Student: The target is the ricin B lectin domain-containing protein from Botryobasidium botryosum FD-172 SS1, possibly just one domain of it.

Target sequence: MSIPANSTTSYLQVNSPDNRILNVTVYDGKPTLCVNDGTSGTKWTITLLPQNQFVDGKMYYTLKADDNSYLCPAPAGAGINLQHRTDFAYPWYLDQVSGGAYRIVDNVSTLAVGILNVNGIQLVSCDKGLVFRLLPTQVPS

Starting nanobody, numbered sequentially like the target: QVQLVESGGGLVQAGGSLRLSCAASGSIASAKFVGWYRQAPGKQRELVAAIILRKIIEYADSVKGRFTLSRDNAKNTVYLQMNSLKPEDTAVYYCNVHLGTYYWGQGTQVTVSS

This is the structural model for those sequences.
């Protein structure tokens, strides 16, 4: 439930009654971000970046999907799209909004990962961003 | 409100060097993102190099070790030094800066002949 201190692998579950999970799935031959009902899920490697790299004193994380690609913004004129790159480890801010629940924030744009329209995962205003819980990928025996 | 003007593109032989400049019409010292994109004919625009959150410098794998991003605060100018150029570096190069929103330059053509 808490923010990892180093590197961990987690599912990212939407903090809502329907327990949707942030996934990367293949649609039309391309990796596509979506949320679904949690029947399958992308395992995210969440890695804390060294804090001495940042002047604001905040902790930043990379988000690497299990296809080894990093989640990144794709800046365009009017809006902020999201992309996956193997060669660009973008720093994300995990903004705690309640106990164990976080928004995924791009502190460059001050926008958060969210849903635009029914199917689009995109950066949105932070008050409309999805809120996620970190779920362990291994159940203790 | 900020205007960006790229310059320094041109025709160069493979193995050669160019330095691209991006001159801003106002201060970019507080920009949280300063970077270069490129777009080859028939391809999507791709990120080449960026300074993120004013400190982290990242490069695409295809240019690491050959390209160097830097800036001159006194001139509000960002540079991309491009060494050991290859024909696959041929593209229009765009400057991009985030100050409340993203600003783009008009682009400068780089053509690398074999």
């Amino acid at each position: 439930m808490s923010i990892p201190a180093n590197s961990t692998t987690s599912y990212l579950q939407v903090n809502s009654p329907d327990n949707r999970i942030l996934n990367v799935t293949v649609y039309d031959g391309k990796p596509t971000l979506c949320v679904n009902d949690g029947t399958s899920g992308t395992k995210w490697t969440i890695t804390l970046l060294p804090q001495n790299q940042f002047v604001d004193g905040k902790m930043y994380y990379t988000l690497k999907a299990d296809d080894n690609s990093y989640l990144c913004p794709a800046p365009a004129g009017a809006g902020i799209n999201l992309q996956h790159r193997t060669d660009f480890a973008y720093p994300w801010y995990l903004d705690q909004v309640s106990g164990g629940a976080y928004r995924i924030v791009d502190n460059v744009s001050t926008l958060a990962v969210g849903i635009l329209n029914v199917n689009g995962i995109q950066l949105v205003s932070c008050d409309k961003g999805l809120v996620f819980r970190l779920l362990p990928t291994q159940v203790p025996s | 409100q900020v205007q960006l003007v790229e310059s320094g593109g041109g025709l160069v032989q493979a193995g050669g060097s160019l330095r691209l400049s991006c001159a801003a019409s106002g201060s970019i010292a507080s920009a949280k993102f300063v970077g270069w994109y490129r777009q080859a004919p028939g391809k999507q625009r791709e990120l080449v190099a960026a300074i993120i959150l004013r400190k982290i410098i990242e490069y695409a794998d295809s240019v690491k070790g050959r390209f160097t991003l830097s800036r001159d605060n006194a001139k509000n100018t960002v540079y991309l030094q491009m060494n050991s150029l290859k024909p696959e570096d041929t593209a229009v190069y765009y400057c991009n800066v985030h100050l409340g929103t993203y600003y783009w330059g008009q682009g400068t053509q780089v053509t690398v002949s074999s």

Tutor: The structures and binding effects we discuss all come from computational predictions, and none is measured.

Student: What does the first round, K32→D in the binder's CDR1, do?

Tutor: The predicted effect is strongly negative. K32 hydrogen-bonds to the backbone of target N107 and rests against target V108, whereas the variant cannot be placed with confidence. Aspartate is shorter and oppositely charged, so it probably cannot replace lysine as a hydrogen-bond donor.

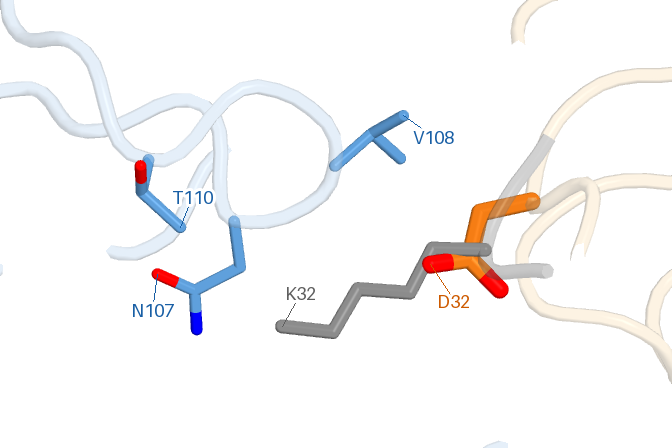
K32→D near target N107, V108 and T110, with the old side chain gray, the new one orange and target residues blue. Throughout, dashed lines are the polar contacts of just the one model drawn; only those that persist from model to model count as bonds in the text.

Student: How about I57→T in CDR2?

Tutor: It scores above the starting design and becomes the current lead. Neither side chain makes a consistent contact with the target, so the contacts don't explain the gain. Threonine keeps isoleucine's branched shape and adds a hydroxyl, which might suit a position away from the interface.

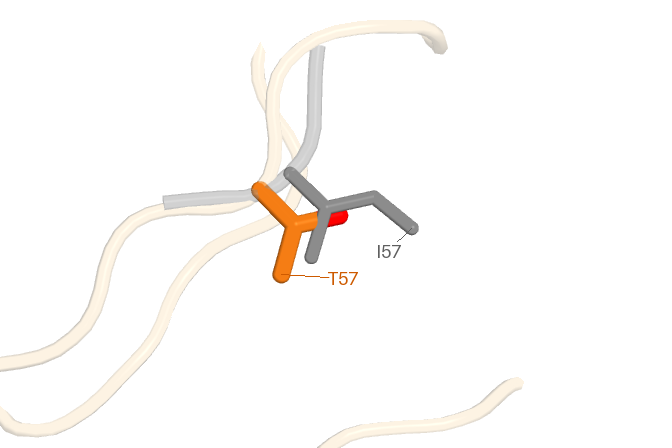
I57→T, with no target residue close enough to be drawn.

Student: And L53→F, also in CDR2?

Tutor: That scores far below the current lead. L53 nestles among target F54, Y60, P91, N107 and V108, a largely hydrophobic patch. With phenylalanine, the predicted binding arrangement becomes unreliable. The ring is still hydrophobic, so its size and flat shape are the likelier problems.

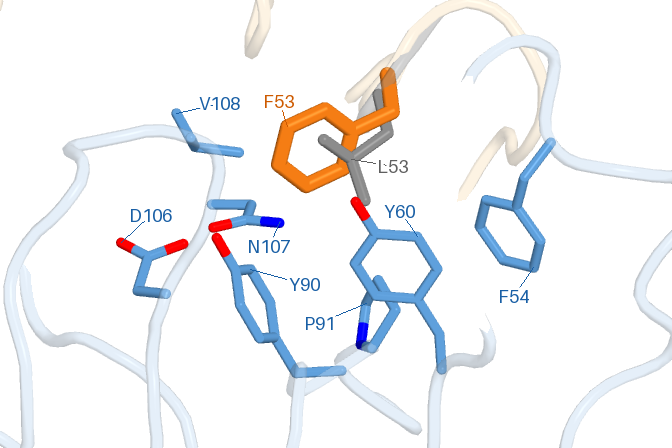
L53→F laid onto the earlier design's pose, with target F54, Y60, P91, N107 and V108.

Student: What happens with F33→Y in CDR1?

Tutor: The predicted effect is negative. In the current lead, F33 only grazes target V108, and tyrosine sits against it more fully. That closer contact doesn't account for the loss, though the added hydroxyl may lack a good partner.

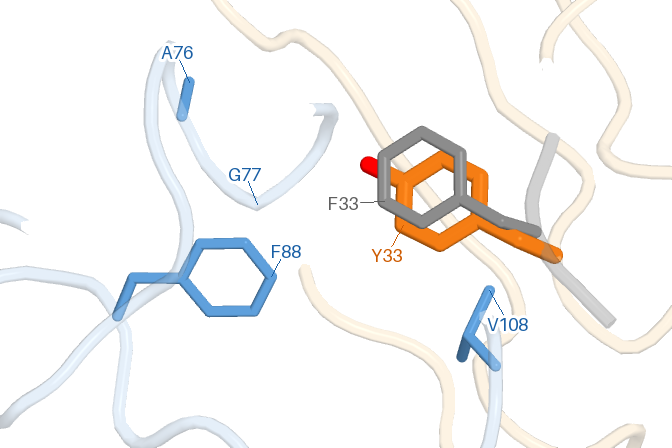
F33→Y beside target A76, G77, F88 and V108.

Student: What about Y102→H in CDR3?

Tutor: It scores below the current lead. Y102 leans on target V108, while histidine instead contacts target G77 and A78 and hydrogen-bonds to their backbone. Binder K55 gains a bond to the backbone of target N52, but binder H98 loses its bond to the backbone of V108. I infer that the new bonds don't make up for a looser hold around V108.

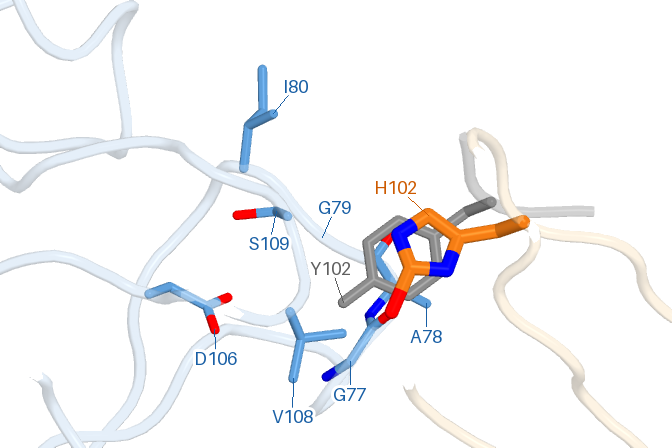
Y102→H with target G77, A78, V108 and S109.

Student: How does L53→I/Y59→K fare, with both edits in CDR2?

Tutor: For this pair, the predicted effect is negative. I53 keeps target Y60, N107 and V108 and forms a backbone-to-backbone hydrogen bond with target V55, but loses target F54 and P91. Binder I56 loses those two as well, although binder R54 picks up F54. Y59 only brushed target D87, and K59 has no lasting contact. Isoleucine's earlier branch point may reshape the loop's packing, but either edit could be responsible.

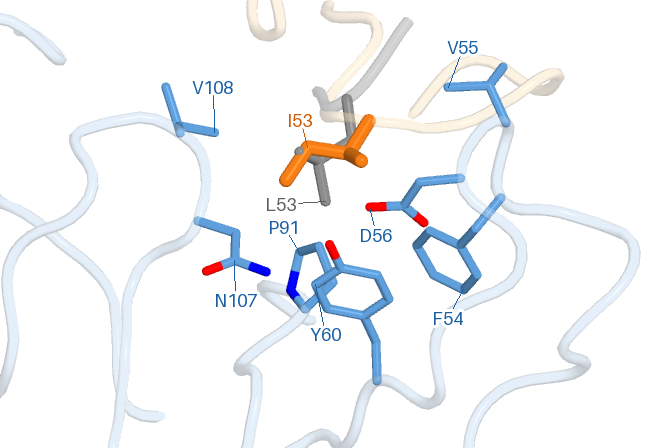
L53→I among target F54, V55, Y60, P91, N107 and V108.

Student: And K55→S/E58→A in the same loop?

Tutor: The predicted effect is positive, so this is now the current lead, with T57 carried along. K55 lay against target Q53, while serine just skims target V55. Alanine retains glutamate's contact with target F88. Binder L53 and I56 gain target V55, though both lose F54 and L53 also loses P91. Shedding two long, charged side chains may ease the fit, particularly beside F88 and its acidic neighbour D87, but neither edit can take the credit alone.

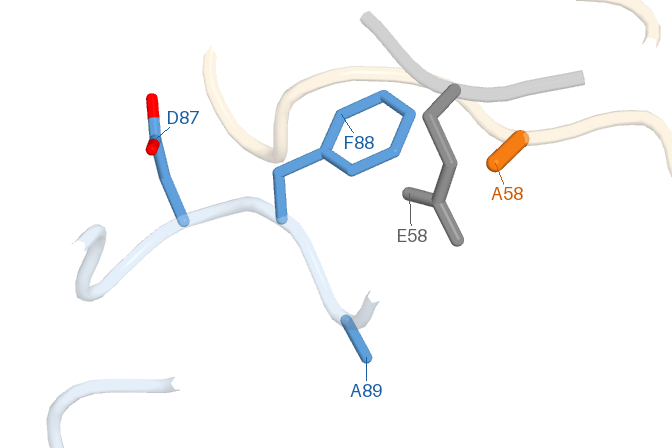
E58→A beside target D87, F88 and A89.

Student: What does A50→K do in CDR2?

Tutor: It scores far below the current lead. A50 makes only a glancing contact with target F88, and with lysine no dependable complex emerges. A light contact needn't mean spare room: a long, charged side chain may crowd the target's aromatic ring.

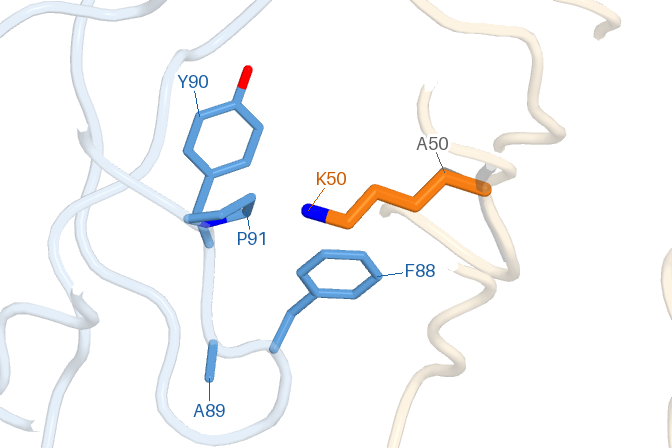
A50→K laid onto the earlier design's pose, near target F88, A89, Y90 and P91.

Student: What about L53→W?

Tutor: Its predicted effect is strongly negative. In the current lead, leucine touches target V55, Y60, N107 and V108, and tryptophan keeps only N107. Binder I56 trades target V55 for F54, and binder Y102 loses target P75. As with phenylalanine, the ring seems too bulky to settle where leucine sits.

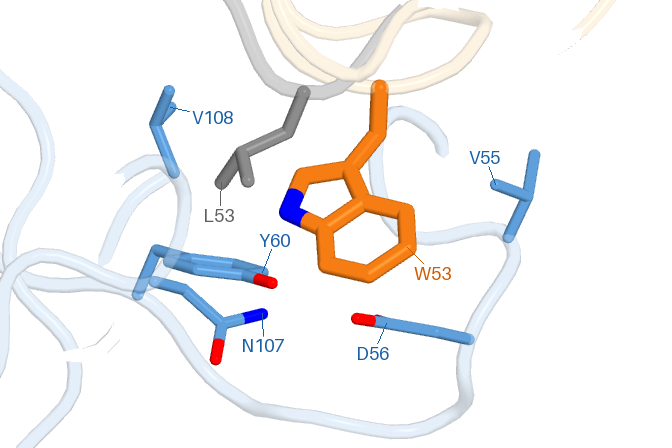
L53→W with target V55, Y60, N107 and V108.

Student: And the combination K32→L/L53→F?

Tutor: Far below the current lead is where it scores. The position of the binder becomes uncertain, so there are no new contacts to trust. Leucine's side chain cannot supply lysine's hydrogen bond to target N107, and phenylalanine again replaces the leucine beside target Y60 and V108. Since L53→F was already very damaging alone, we learn little about K32→L.

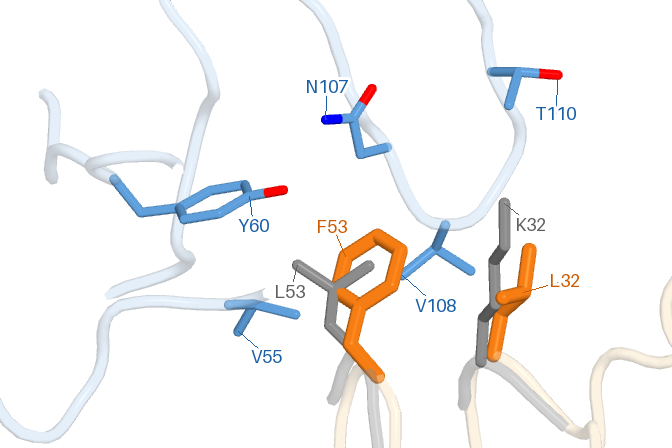
K32→L/L53→F laid onto the earlier design's pose, with target V55, Y60, N107, V108 and T110.

Student: How does I56→M in CDR2 do?

Tutor: It scores above the current lead and takes its place, keeping S55, T57 and A58. I56 touched target Q53, V55 and P91, whereas methionine lies against F54 and P91. Binder L53 gives up target V55 and regains F54 and P91, while binder R54 picks up V55. Binder E46 also no longer sits close to the like-charged target D87. Methionine's flexible, unbranched chain plausibly lets it share the hydrophobic patch with L53.

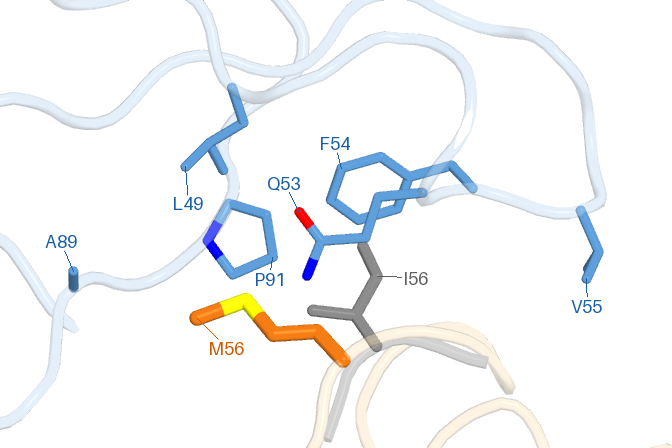
I56→M near target Q53, F54, V55 and P91.

Student: What about A58→I/Y102→D?

Tutor: Together they have a negative predicted effect. Isoleucine contacts target F88, just as alanine does. Aspartate gives up tyrosine's contact with target V108 and touches target A78 instead. That echoes the histidine variant and suggests the V108 contact is useful, although the extra bulk at binder position 58 could also contribute.

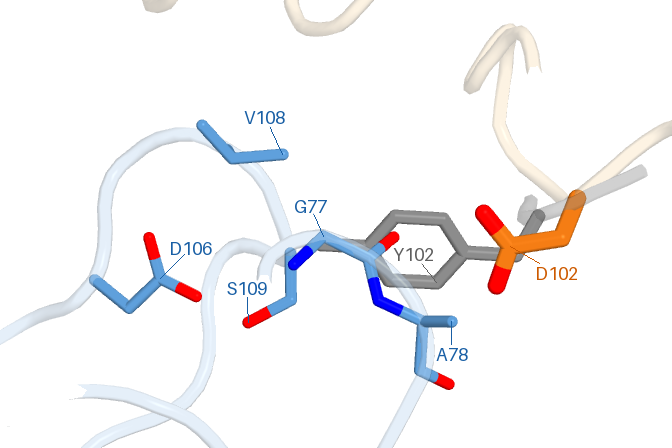
Y102→D with target G77, A78, V108 and S109.

Student: And K32→S/S55→T?

Tutor: This variant scores well below the current lead, a large drop. S32 still touches target V108, but bonds to its backbone instead of that of N107. In the current lead, S55 rests on target F54 and hydrogen-bonds to the backbone of target V55. Threonine bonds to the backbone of target Q53 and rests on V55 instead. Binder R54 loses V55, and binder D61 loses its backbone hydrogen bond to target D87. The binder may be sitting differently, though we can't separate the two edits.

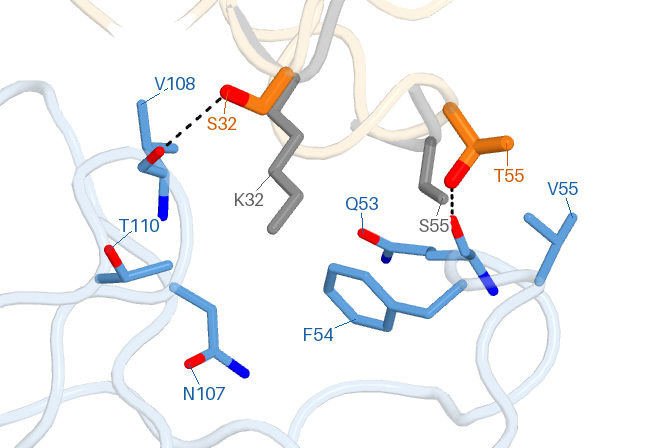
K32→S/S55→T with target Q53, F54, V55, N107 and V108.

Student: What comes of S55→I/Y59→W?

Tutor: The predicted effect is large and negative. Isoleucine touches target Q53, F54 and V55 but lacks serine's hydrogen bond. Tryptophan, like tyrosine, hardly reaches target D87. Binder M56 gains target L49, while binder D61 again loses its bond to D87 and binder E46 comes close to that acidic residue. Both variants with a branched side chain at binder position 55 fare poorly, which hints at limited room, but each carries a second edit.

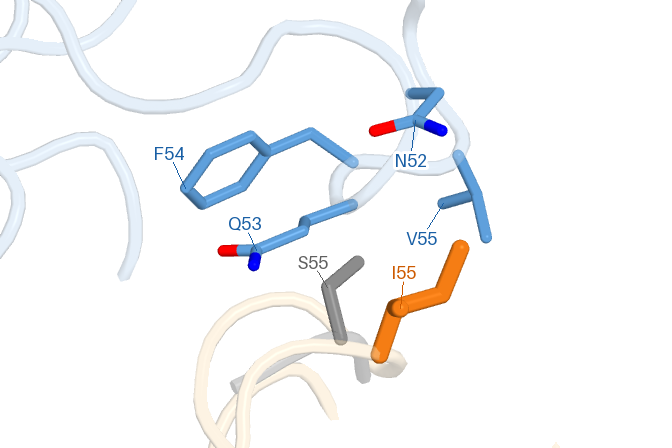
S55→I beside target N52, Q53, F54 and V55.

Student: How about R54→Q in CDR2?

Tutor: The predicted effect is neutral, and the current lead stays. Arginine rests against target V55, glutamine only brushes it, and binder M56 gains a contact with target Q53. Neither the positive charge nor the fuller contact with V55 seems essential.

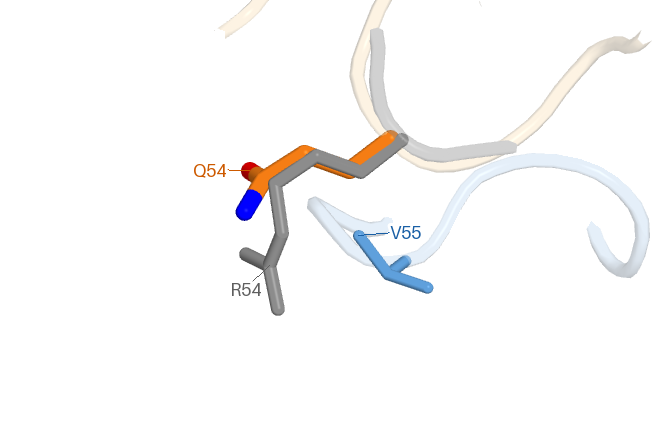
R54→Q next to target V55.

Student: What does I52→W/Y59→A do in CDR2?

Tutor: It scores far below the current lead. W52 contacts the same target residues as isoleucine: F88, Y90 and P91. A59 lightly touches target D87 and F88, where tyrosine grazed only D87. Binder A60 gains F88, while binder S55 loses target F54 and gains a bond to the backbone of Q53. These shifts don't clearly explain so large a loss. Tryptophan may displace the loop, or removing tyrosine may weaken its support.

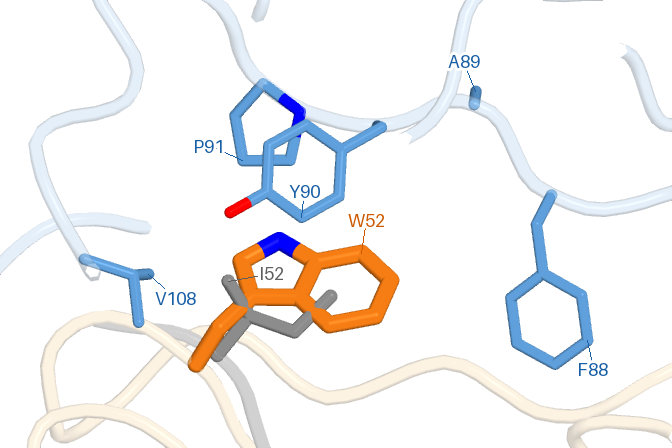
I52→W against target F88, A89, Y90, P91 and V108.

Student: And L53→S?

Tutor: Here the predicted effect is strongly negative. Leucine bridges target F54, Y60, P91, N107 and V108, and serine leaves no convincing bound arrangement. It is probably too small and polar to fill that space. With the aromatic rings also scoring poorly, the site appears to select for both shape and hydrophobicity.

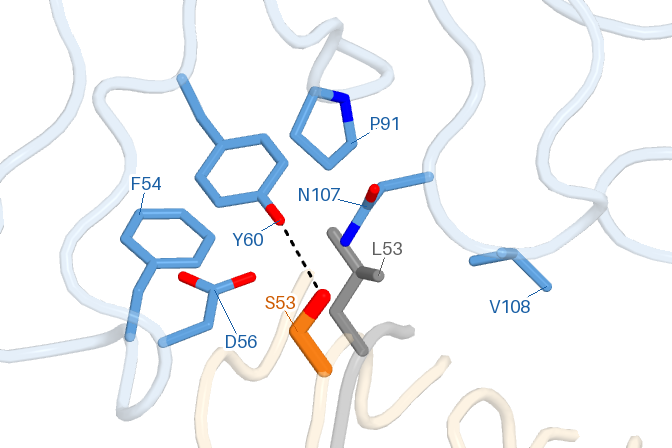
L53→S among target F54, Y60, P91, N107 and V108.

Student: Which design comes out best overall?

Tutor: The one from the I56→M round, carrying K55→S/I56→M/I57→T/E58→A. It scores far above the start and has a confidently predicted interface, though whether it really binds is unknown.

Final sequence: QVQLVESGGGLVQAGGSLRLSCAASGSIASAKFVGWYRQAPGKQRELVAAIILRSMTAYADSVKGRFTLSRDNAKNTVYLQMNSLKPEDTAVYYCNVHLGTYYWGQGTQVTVSS

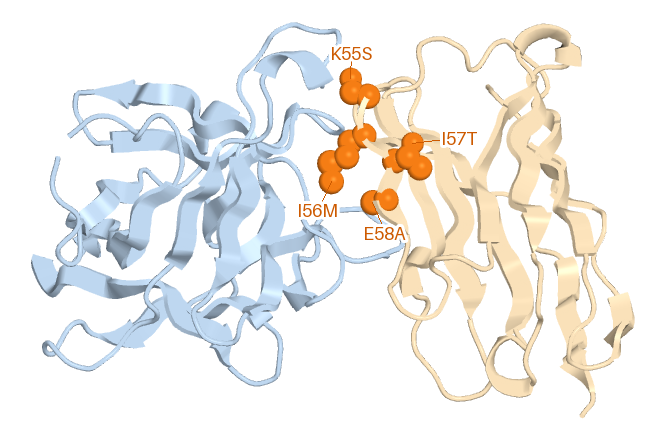
The whole final complex, with the target pale blue, the binder pale orange and the side chains that differ from the start as orange spheres.

Student: So what does this target want from a binder?

Tutor: The predictions favor a closely fitted, hydrophobic CDR2. Binder position 53 does best with leucine, between target F54, Y60, P91, N107 and V108. Flexible M56 joins it on F54 and P91, and I52 covers target F88, Y90 and P91. Around them, the favored binder residues are small: A50, A58 and S55, which bonds to the backbone of target V55. The evidence for I52, S55 and A58 comes only from paired edits. Threonine is preferred at 57, and 54 accepts arginine or glutamine.

At target N107 and V108, the predictions favor keeping the backbone hydrogen bonds made by binder K32 and H98, along with Y102 against V108. In the framework, binder Y37 and R45 contact target P75, L47 contacts F88, and D61 bonds to D87, though none of these is edited, nor is H98.

The clearest things to avoid in the binder are aromatic rings or serine at 53, aspartate at 32 and lysine at 50. Tyrosine at 33 and histidine at 102 carry smaller predicted costs.